# Side-chain swaps in an antibody against an Enterococcus winged helix-turn-helix protein

The target is a winged helix-turn-helix domain-containing protein from Enterococcus: MEFKILRLLMASPGRVFTKKQIYEAVWEDTYIVDDNNIMVYINRLREKLGTRKEESYIQTIRGLGYKIVP

The starting antibody Fv, numbered sequentially along its heavy (H:) and light (L:) chains, is: VH: QVQLQQSGAEVKKPGSSVKVSCKASGGSFSKNPLSWVRQAPGQGLEWMGGILPILDMTNYAQKFQGRVTITADESTSTAYMELSSLRSEDTAVYYCAQGREGSFILHYWGKGTLVTVSS VL: SYVLTQPPSASGTPGQRVAISCSGSNSNIGLLDVHWYQQLPGAAPKLLIYSNNKRPSGVPDRFSGSNSGTSASLAISRLQSEDEADYYCAAVDIKLDETVFGGGTKVTVL

The two are predicted to dock like this:
């Protein structure tokens, strides 16, 4: 799951993906979205990439979603 | 600017394997996704798979799953693609192509490696 | 068959405009960005247009990209003899979890 999120973000660098867009693309599921799952995966990705809060790779756009900074 | 140097042309027999190398210079190897794309004679481009070296994150096209292995050596800034159980239809030019940091877009391309499979 | 559909050929005379279509689906072009690659005869492909409509440094402004719905288009204005090449569209397909290419369009300058 976390690698599929990263591949989605890197497929359209600079585009903001909402939590809903990430969920529907990655889980391919019509059930109710659990917002905590996406944030957990984003944090795991940031840890593996060796960046925290600086977001040199994955940026949080507060109140909207996430993007990859090129 | 990134430059991608690929290994030389190869002639292989059916049933054998081939391993093509792609050495990158200029830029961050570990954070730049690298893909392998092939082109059979007179045909279009076909994505085989890719790797993000910093995570050892690999992804393969379904068509090649089980026959292709993509690896990266960060100490030499070199990626490898190994294709096993070769058939005559695997005759193609094999390109490596690299994205910029955070991008699967194929910004930079190697010159290609011709692999000929003949009995 | 190719996941993205392009016409096999297109032609024009110098100075004309040529447009190349790329037809996809909701799992690729309808959701994610489209990129275009130029392949000159005997050469490796080269990035021509990325993220639907952006040009890398060194690509003339007579190349432009657009998309709507599940389709994309590459336009070449003021066609020149050096534009004779194969052109490929590409996108990530989220269902396949792969980069997919169109079959390519051979542009001939008459």
């Amino acid at each position: 799951m976390e690698f599929k999120i990263l591949r989605l973000l890197m497929a359209s660098p600079g585009r903001v993906f909402t939590k809903k867009q990430i969920y529907e693309a990655v889980w391919e599921d019509t059930y109710i979205v659990d917002d905590n799952n996406i944030m957990v995966y984003i944090n795991r990705l940031r840890e593996k990439l060796g960046t925290r809060k600086e977001e040199s790779y994955i940026q949080t756009i507060r109140g909207l979603g996430y993007k990859i900074v090129p | 600017q990134v430059q991608l140097q690929q290994s030389g042309a190869e002639v292989k027999k059916p049933g054998s394997s081939v391993k093509v190398s792609c050495k990158a210079s200029g830029g961050s190897f570990s954070k730049n996704p690298l893909s392998w794309v092939r082109q059979a004679p007179g045909q279009g481009l076909e994505w085989m798979g890719g790797i993000l070296p910093i995570l050892d994150m690999t992804n393969y096209a379904q068509k090649f799953q089980g026959r292709v292995t993509i690896t990266a050596d960060e100490s030499t800034s070199t990626a490898y693609m190994e294709l096993s159980s070769l058939r005559s239809e695997d005759t193609a030019v094999y390109y490596c192509a690299q994205g910029r940091e955070g991008s699967f877009i194929l910004h930079y391309w190697g010159k290609g490696t011709l692999v000929t499979v003949s009995s | 068959s190719y996941v993205l559909t392009q016409p096999p050929s297109a032609s024009g005379t110098p100075g004309q405009r040529v447009a190349i279509s790329c037809s996809g689906s909701n799992s690729n072009i309808g959701l994610l960005d489209v990129h275009w690659y130029q392949q000159l005869p005997g050469a490796a492909p080269k990035l021509l247009i990325y993220s639907n409509n952006k040009r890398p440094s060194g690509v003339p402004d007579r190349f432009s990209g657009s998309n709507s719905g599940t389709s994309a288009s590459l336009a070449i204005s003021r066609l020149q003899s050096e534009d004779e090449a194969d052109y490929y569209c590409a996108a990530v397909d989220i269902k396949l979890d792969e980069t997919v290419f169109g079959g390519g369009t051979k542009v001939t300058v008459l």

All structures and binding effects here are computed, not measured.

## H:Phe104Ile and L:Leu31Ser

Combining H:Phe104Ile in CDR-H3 with L:Leu31Ser in CDR-L1 gives a better predicted binder. H:Phe104 lies against the target's Arg7 and Met10, whereas isoleucine touches Met10 and Ala11. The backbone hydrogen bonds survive, from H:104 to Met10 and from L:31 to target Arg15. The contacts do not reveal which swap helps. This mutant becomes the template for further swaps.

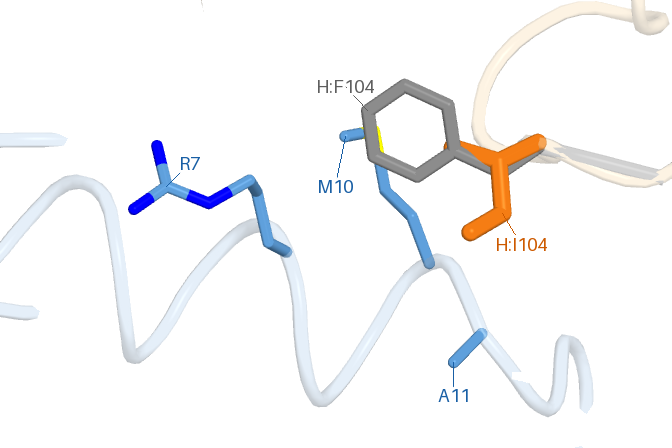
H:Phe104Ile, with the old side chain gray, the new one orange, and target Arg7, Met10 and Ala11 blue. These views use one predicted model apiece and draw its polar contacts as dashes; the discussion ignores those that don't recur across predictions.

## H:Arg100Lys and L:Asp97Ala

With H:Arg100Lys and L:Asp97Ala, predicted affinity decreases sharply. In the template, H:Arg100 has no stable target contact, while L:Asp97 in CDR-L3 touches Lys4 and forms a salt bridge with Arg7. Removing that carboxylate is the likelier cause, although the swaps are not separated and the mutant cannot be placed reliably on the target. Both are dropped.

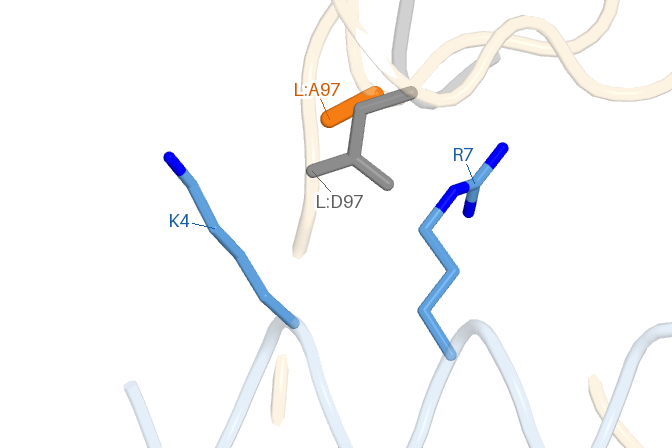
L:Asp97Ala beside target Lys4 and Arg7.

## H:Leu55Phe

H:Leu55Phe in CDR-H2 leaves predicted affinity about the same. Leucine rests against target Lys48 and Leu49, and the larger ring also reaches Phe3 and Leu6. Covering more hydrophobic surface brings no evident benefit here, so the template keeps leucine.

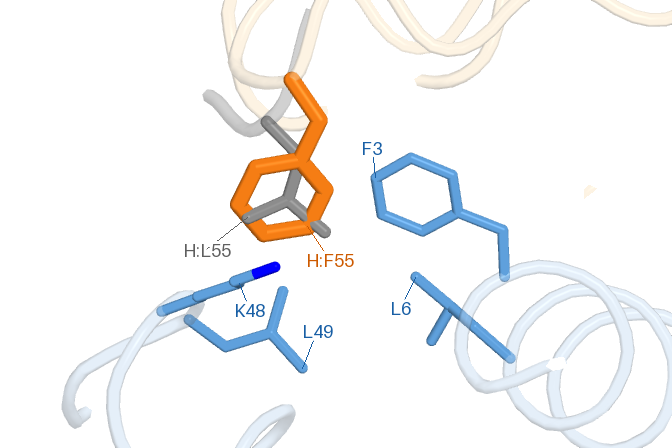
H:Leu55Phe among target Phe3, Leu6, Lys48 and Leu49.

## H:Pro33Tyr

After H:Pro33Tyr in CDR-H1, the modelled interaction is essentially unchanged. Proline and tyrosine both lean on target Met10, so the aromatic ring finds no new partner. Proline stays.

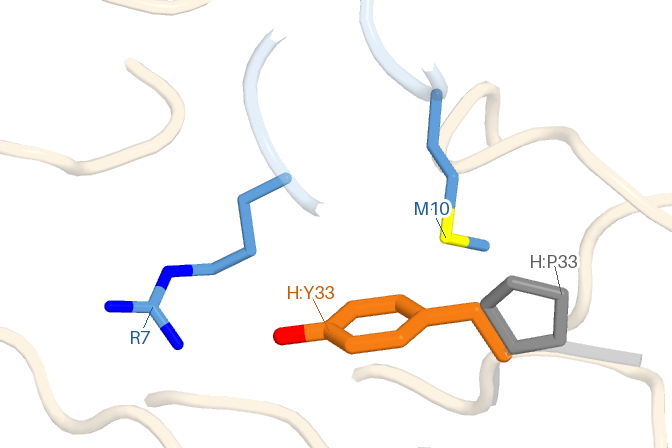
H:Pro33Tyr near target Arg7 and Met10.

## H:Asn59Asp and L:Asp33Asn

The mutant carrying H:Asn59Asp and L:Asp33Asn is a far poorer predicted binder. In the template, H:Asn59 in CDR-H2 touches target Arg7, and L:Asp33 in CDR-L1 hydrogen-bonds to Ser12 and pairs with Arg15. One swap adds a negative charge and the other removes one. Either could be responsible, and there is no dependable model of the complex to consult. Neither is kept.

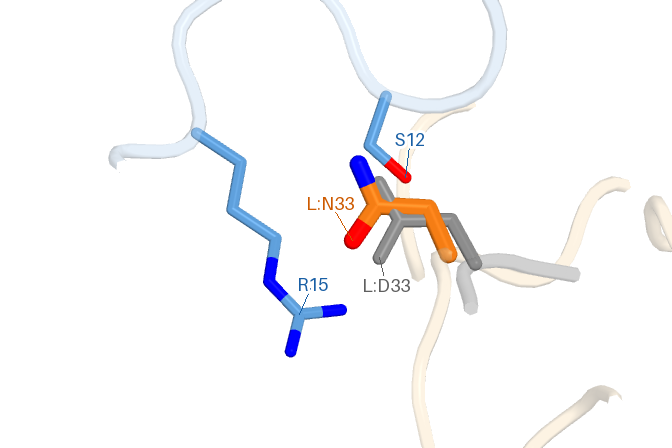
L:Asp33Asn beside target Ser12 and Arg15.

## H:Glu101Arg

Predicted affinity increases with H:Glu101Arg, a charge reversal in CDR-H3. Glutamate only lies against target Tyr57. Arginine keeps that contact and adds hydrogen bonds to the backbone of Ser56 and Val69. The gain plausibly arises because its long side chain can donate hydrogen bonds to carbonyl oxygens, which glutamate cannot. The swap joins the template.

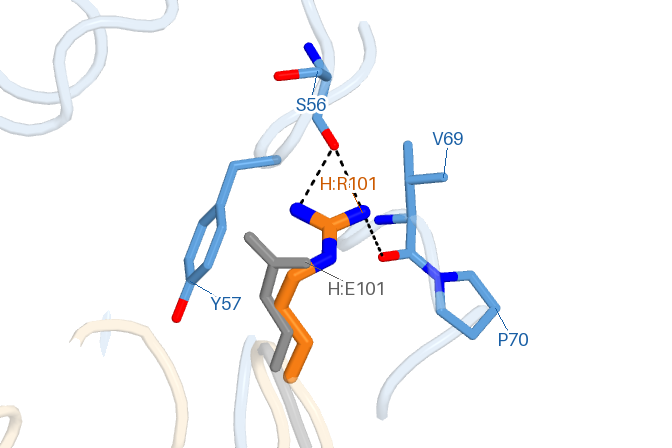
H:Glu101Arg with target Ser56, Tyr57, Val69 and Pro70.

## H:Gly102Leu

H:Gly102Leu, at the next position, makes the modelled interaction stronger. Glycine offers a backbone hydrogen bond to target Tyr57. Leucine gives this up but nestles among Met10, Leu49, Tyr57 and Ile68, and burying that largely nonpolar patch probably outweighs the loss. Next door, H:Arg101 moves close to Arg52 and trades its bond to the Val69 backbone for one to Pro70. This mutant is the new template.

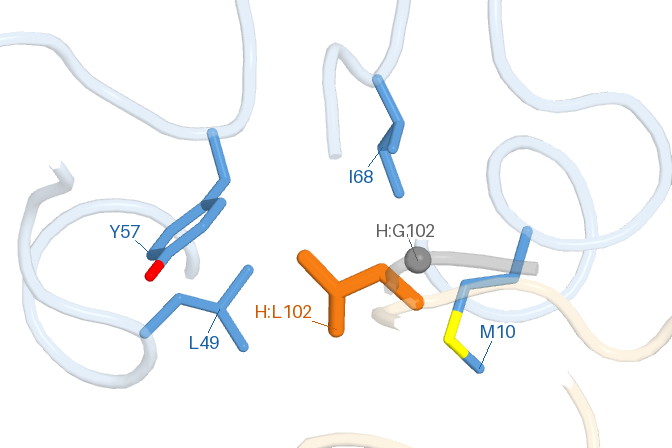
H:Gly102Leu among target Met10, Leu49, Tyr57 and Ile68.

## H:Leu102Phe and L:Asp33Glu

Together, H:Leu102Phe and L:Asp33Glu make little difference to predicted affinity. Phenylalanine meets the same target residues as leucine, suggesting that leucine already covers the patch adequately. L:Glu33 retains the hydrogen bond to Ser12 but loses the salt bridge to Arg15. The template stands.

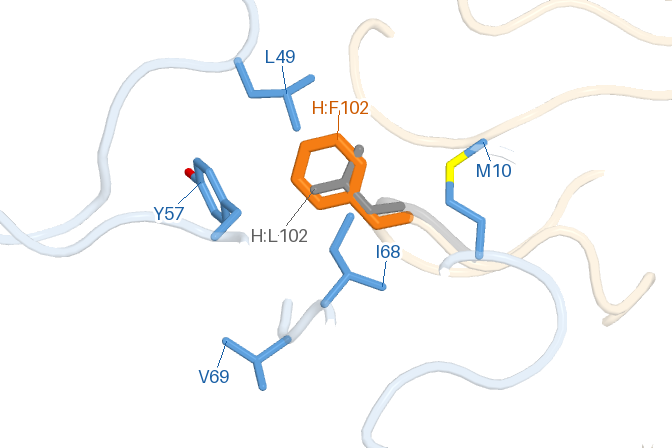
H:Leu102Phe among target Met10, Leu49, Tyr57, Ile68 and Val69.

## H:Ser103Glu

H:Ser103Glu in CDR-H3 yields a comparable predicted binder. Serine only grazes target Met10 and Pro13, while glutamate lies against Pro13 and Pro70. Neither proline offers its charge a partner, which may explain the indifference. Serine is retained.

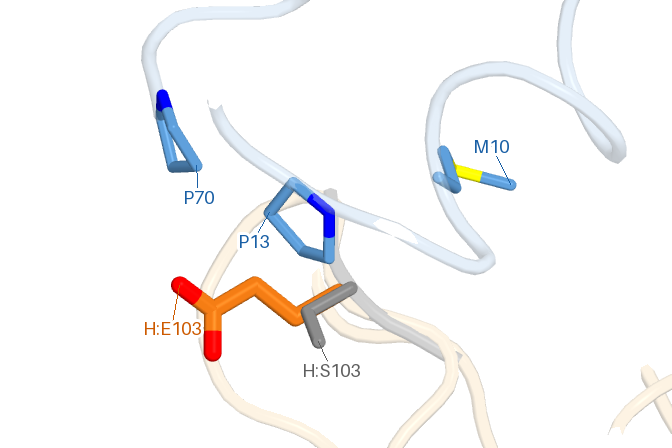
H:Ser103Glu near target Met10, Pro13 and Pro70.

## L:Asp33Glu

Predicted affinity holds steady when L:Asp33Glu is made alone. Again the hydrogen bond to target Ser12 persists and the Arg15 salt bridge disappears. That bridge therefore seems dispensable, at least while the side chain remains acidic. The template keeps aspartate.

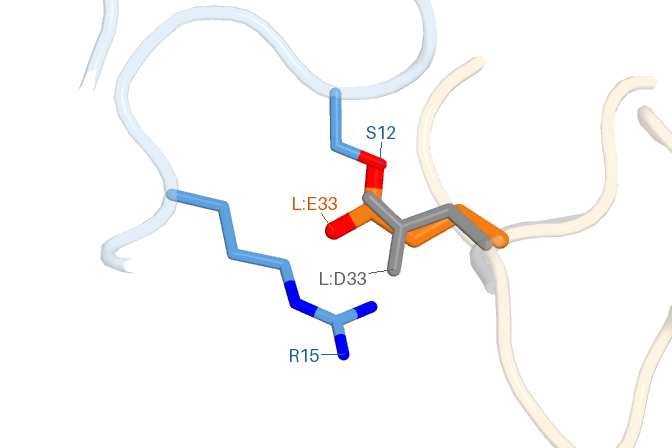
L:Asp33Glu beside target Ser12 and Arg15.

## H:Leu55Gly and L:Val92Ile

Pairing H:Leu55Gly with L:Val92Ile in CDR-L3 leaves the modelled interaction much as it was. Glycine loses leucine's contact with target Lys48, and isoleucine only brushes Ala11, where valine sat closely. New contacts from H:Leu52 and H:Asn59 to Phe3, and from H:Ile54 to Leu49, may compensate. Neither swap is carried forward.

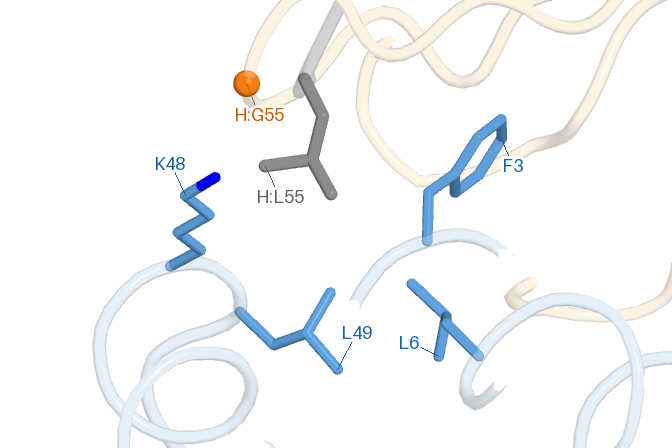
H:Leu55Gly with target Phe3, Leu6, Lys48 and Leu49.

## H:Ser103Gly and H:Ile104Pro

The modelled interaction gets weaker with H:Ser103Gly and H:Ile104Pro. Glycine, like serine, hardly meets the target. Proline touches Ala11 and Pro13 but loses isoleucine's packing and backbone hydrogen bond with Met10. Its lack of an amide hydrogen is a likely cause, though glycine may also loosen the loop, and L:Asp33 loses its bond to Ser12. Both swaps are discarded.

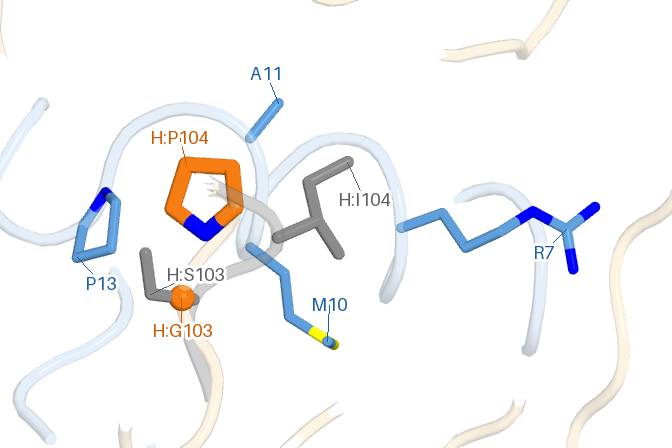
H:Ser103Gly and H:Ile104Pro with target Arg7, Met10, Ala11 and Pro13.

## H:Ile104Ala

H:Ile104Ala has no clear effect on predicted affinity. Alanine gives up target Ala11 but still touches Met10 and preserves the backbone hydrogen bond to it. Set beside the proline mutant, this suggests that the main chain matters more here than side-chain bulk. Isoleucine stays.

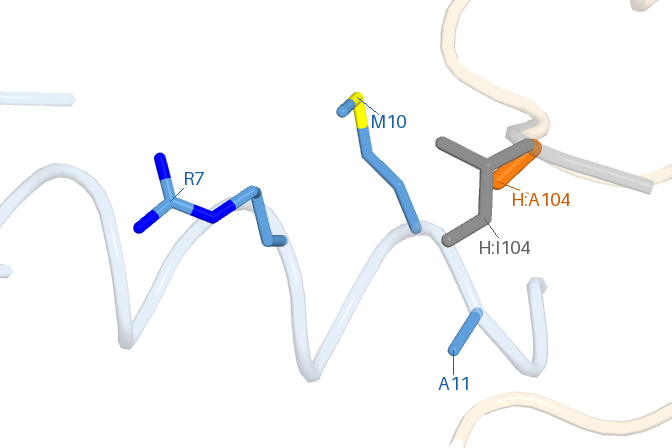
H:Ile104Ala near target Arg7, Met10 and Ala11.

## L:His35Gly

The CDR-L1 mutant L:His35Gly is neither a better nor a poorer predicted binder. Histidine only skims target Ala11, and glycine makes no lasting contact, so there appears to be little to lose. The template is unchanged.

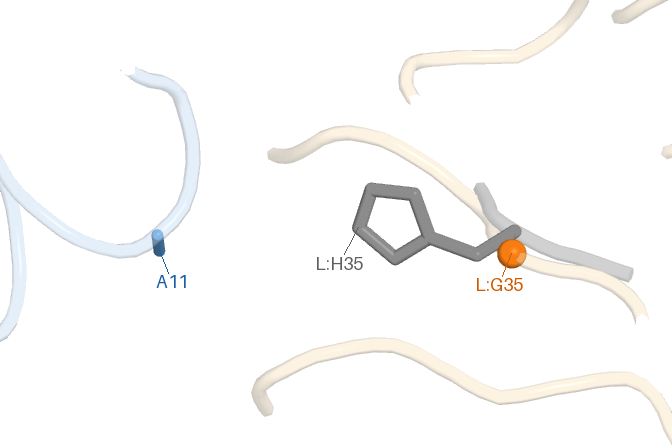
L:His35Gly near target Ala11.

## H:Arg101Tyr

With H:Arg101Tyr, predicted affinity decreases. Arginine lies against target Arg52, Tyr57 and Pro70 and hydrogen-bonds to the Pro70 backbone, whereas tyrosine keeps only the packing against Pro70. Arginine's reach and polar tip seem to be worth the like charge near Arg52. The Pro70 hydrogen bond alone is an unlikely explanation, since several neutral mutants also lose it. Arginine is retained.

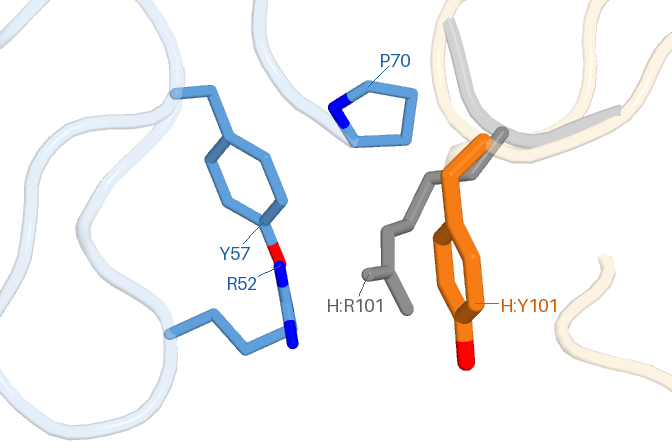
H:Arg101Tyr with target Arg52, Tyr57 and Pro70.

## H:Glu101Arg, H:Gly102Leu, H:Phe104Ile and L:Leu31Ser together

The best design carries these four swaps. It is a far better predicted binder than the starting antibody, and its interface is modelled with confidence.

Its sequence is: VH: QVQLQQSGAEVKKPGSSVKVSCKASGGSFSKNPLSWVRQAPGQGLEWMGGILPILDMTNYAQKFQGRVTITADESTSTAYMELSSLRSEDTAVYYCAQGRRLSIILHYWGKGTLVTVSS VL: SYVLTQPPSASGTPGQRVAISCSGSNSNIGSLDVHWYQQLPGAAPKLLIYSNNKRPSGVPDRFSGSNSGTSASLAISRLQSEDEADYYCAAVDIKLDETVFGGGTKVTVL

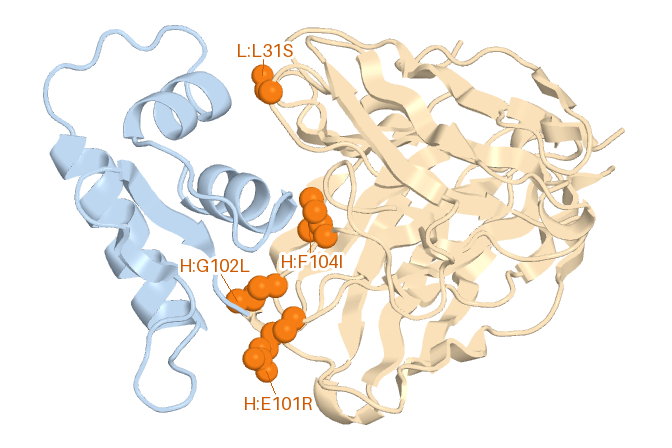
The final complex, with the target pale blue, the antibody pale orange and the swapped side chains as orange spheres.

Against this target, the predictions favor a CDR-H3 with three features. A sizeable hydrophobic residue at H:102, leucine or phenylalanine, covers target Met10, Leu49, Tyr57 and Ile68. Arginine at H:101, preferred to glutamate or tyrosine, reaches the target backbone nearby. At H:104, isoleucine or alanine supports the backbone hydrogen bond to Met10.

On the light chain, the predictions favor aspartate at L:97, facing target Arg7, and either acidic residue at L:33, facing Ser12. Neutralizing these positions or placing proline at H:104 is best avoided, although each warning rests on a double mutant whose other swap may share the blame. H:33, H:55, H:103, L:35 and L:92 tolerate the swaps tried, and extra bulk at H:33, H:55 or H:103 brings no predicted gain.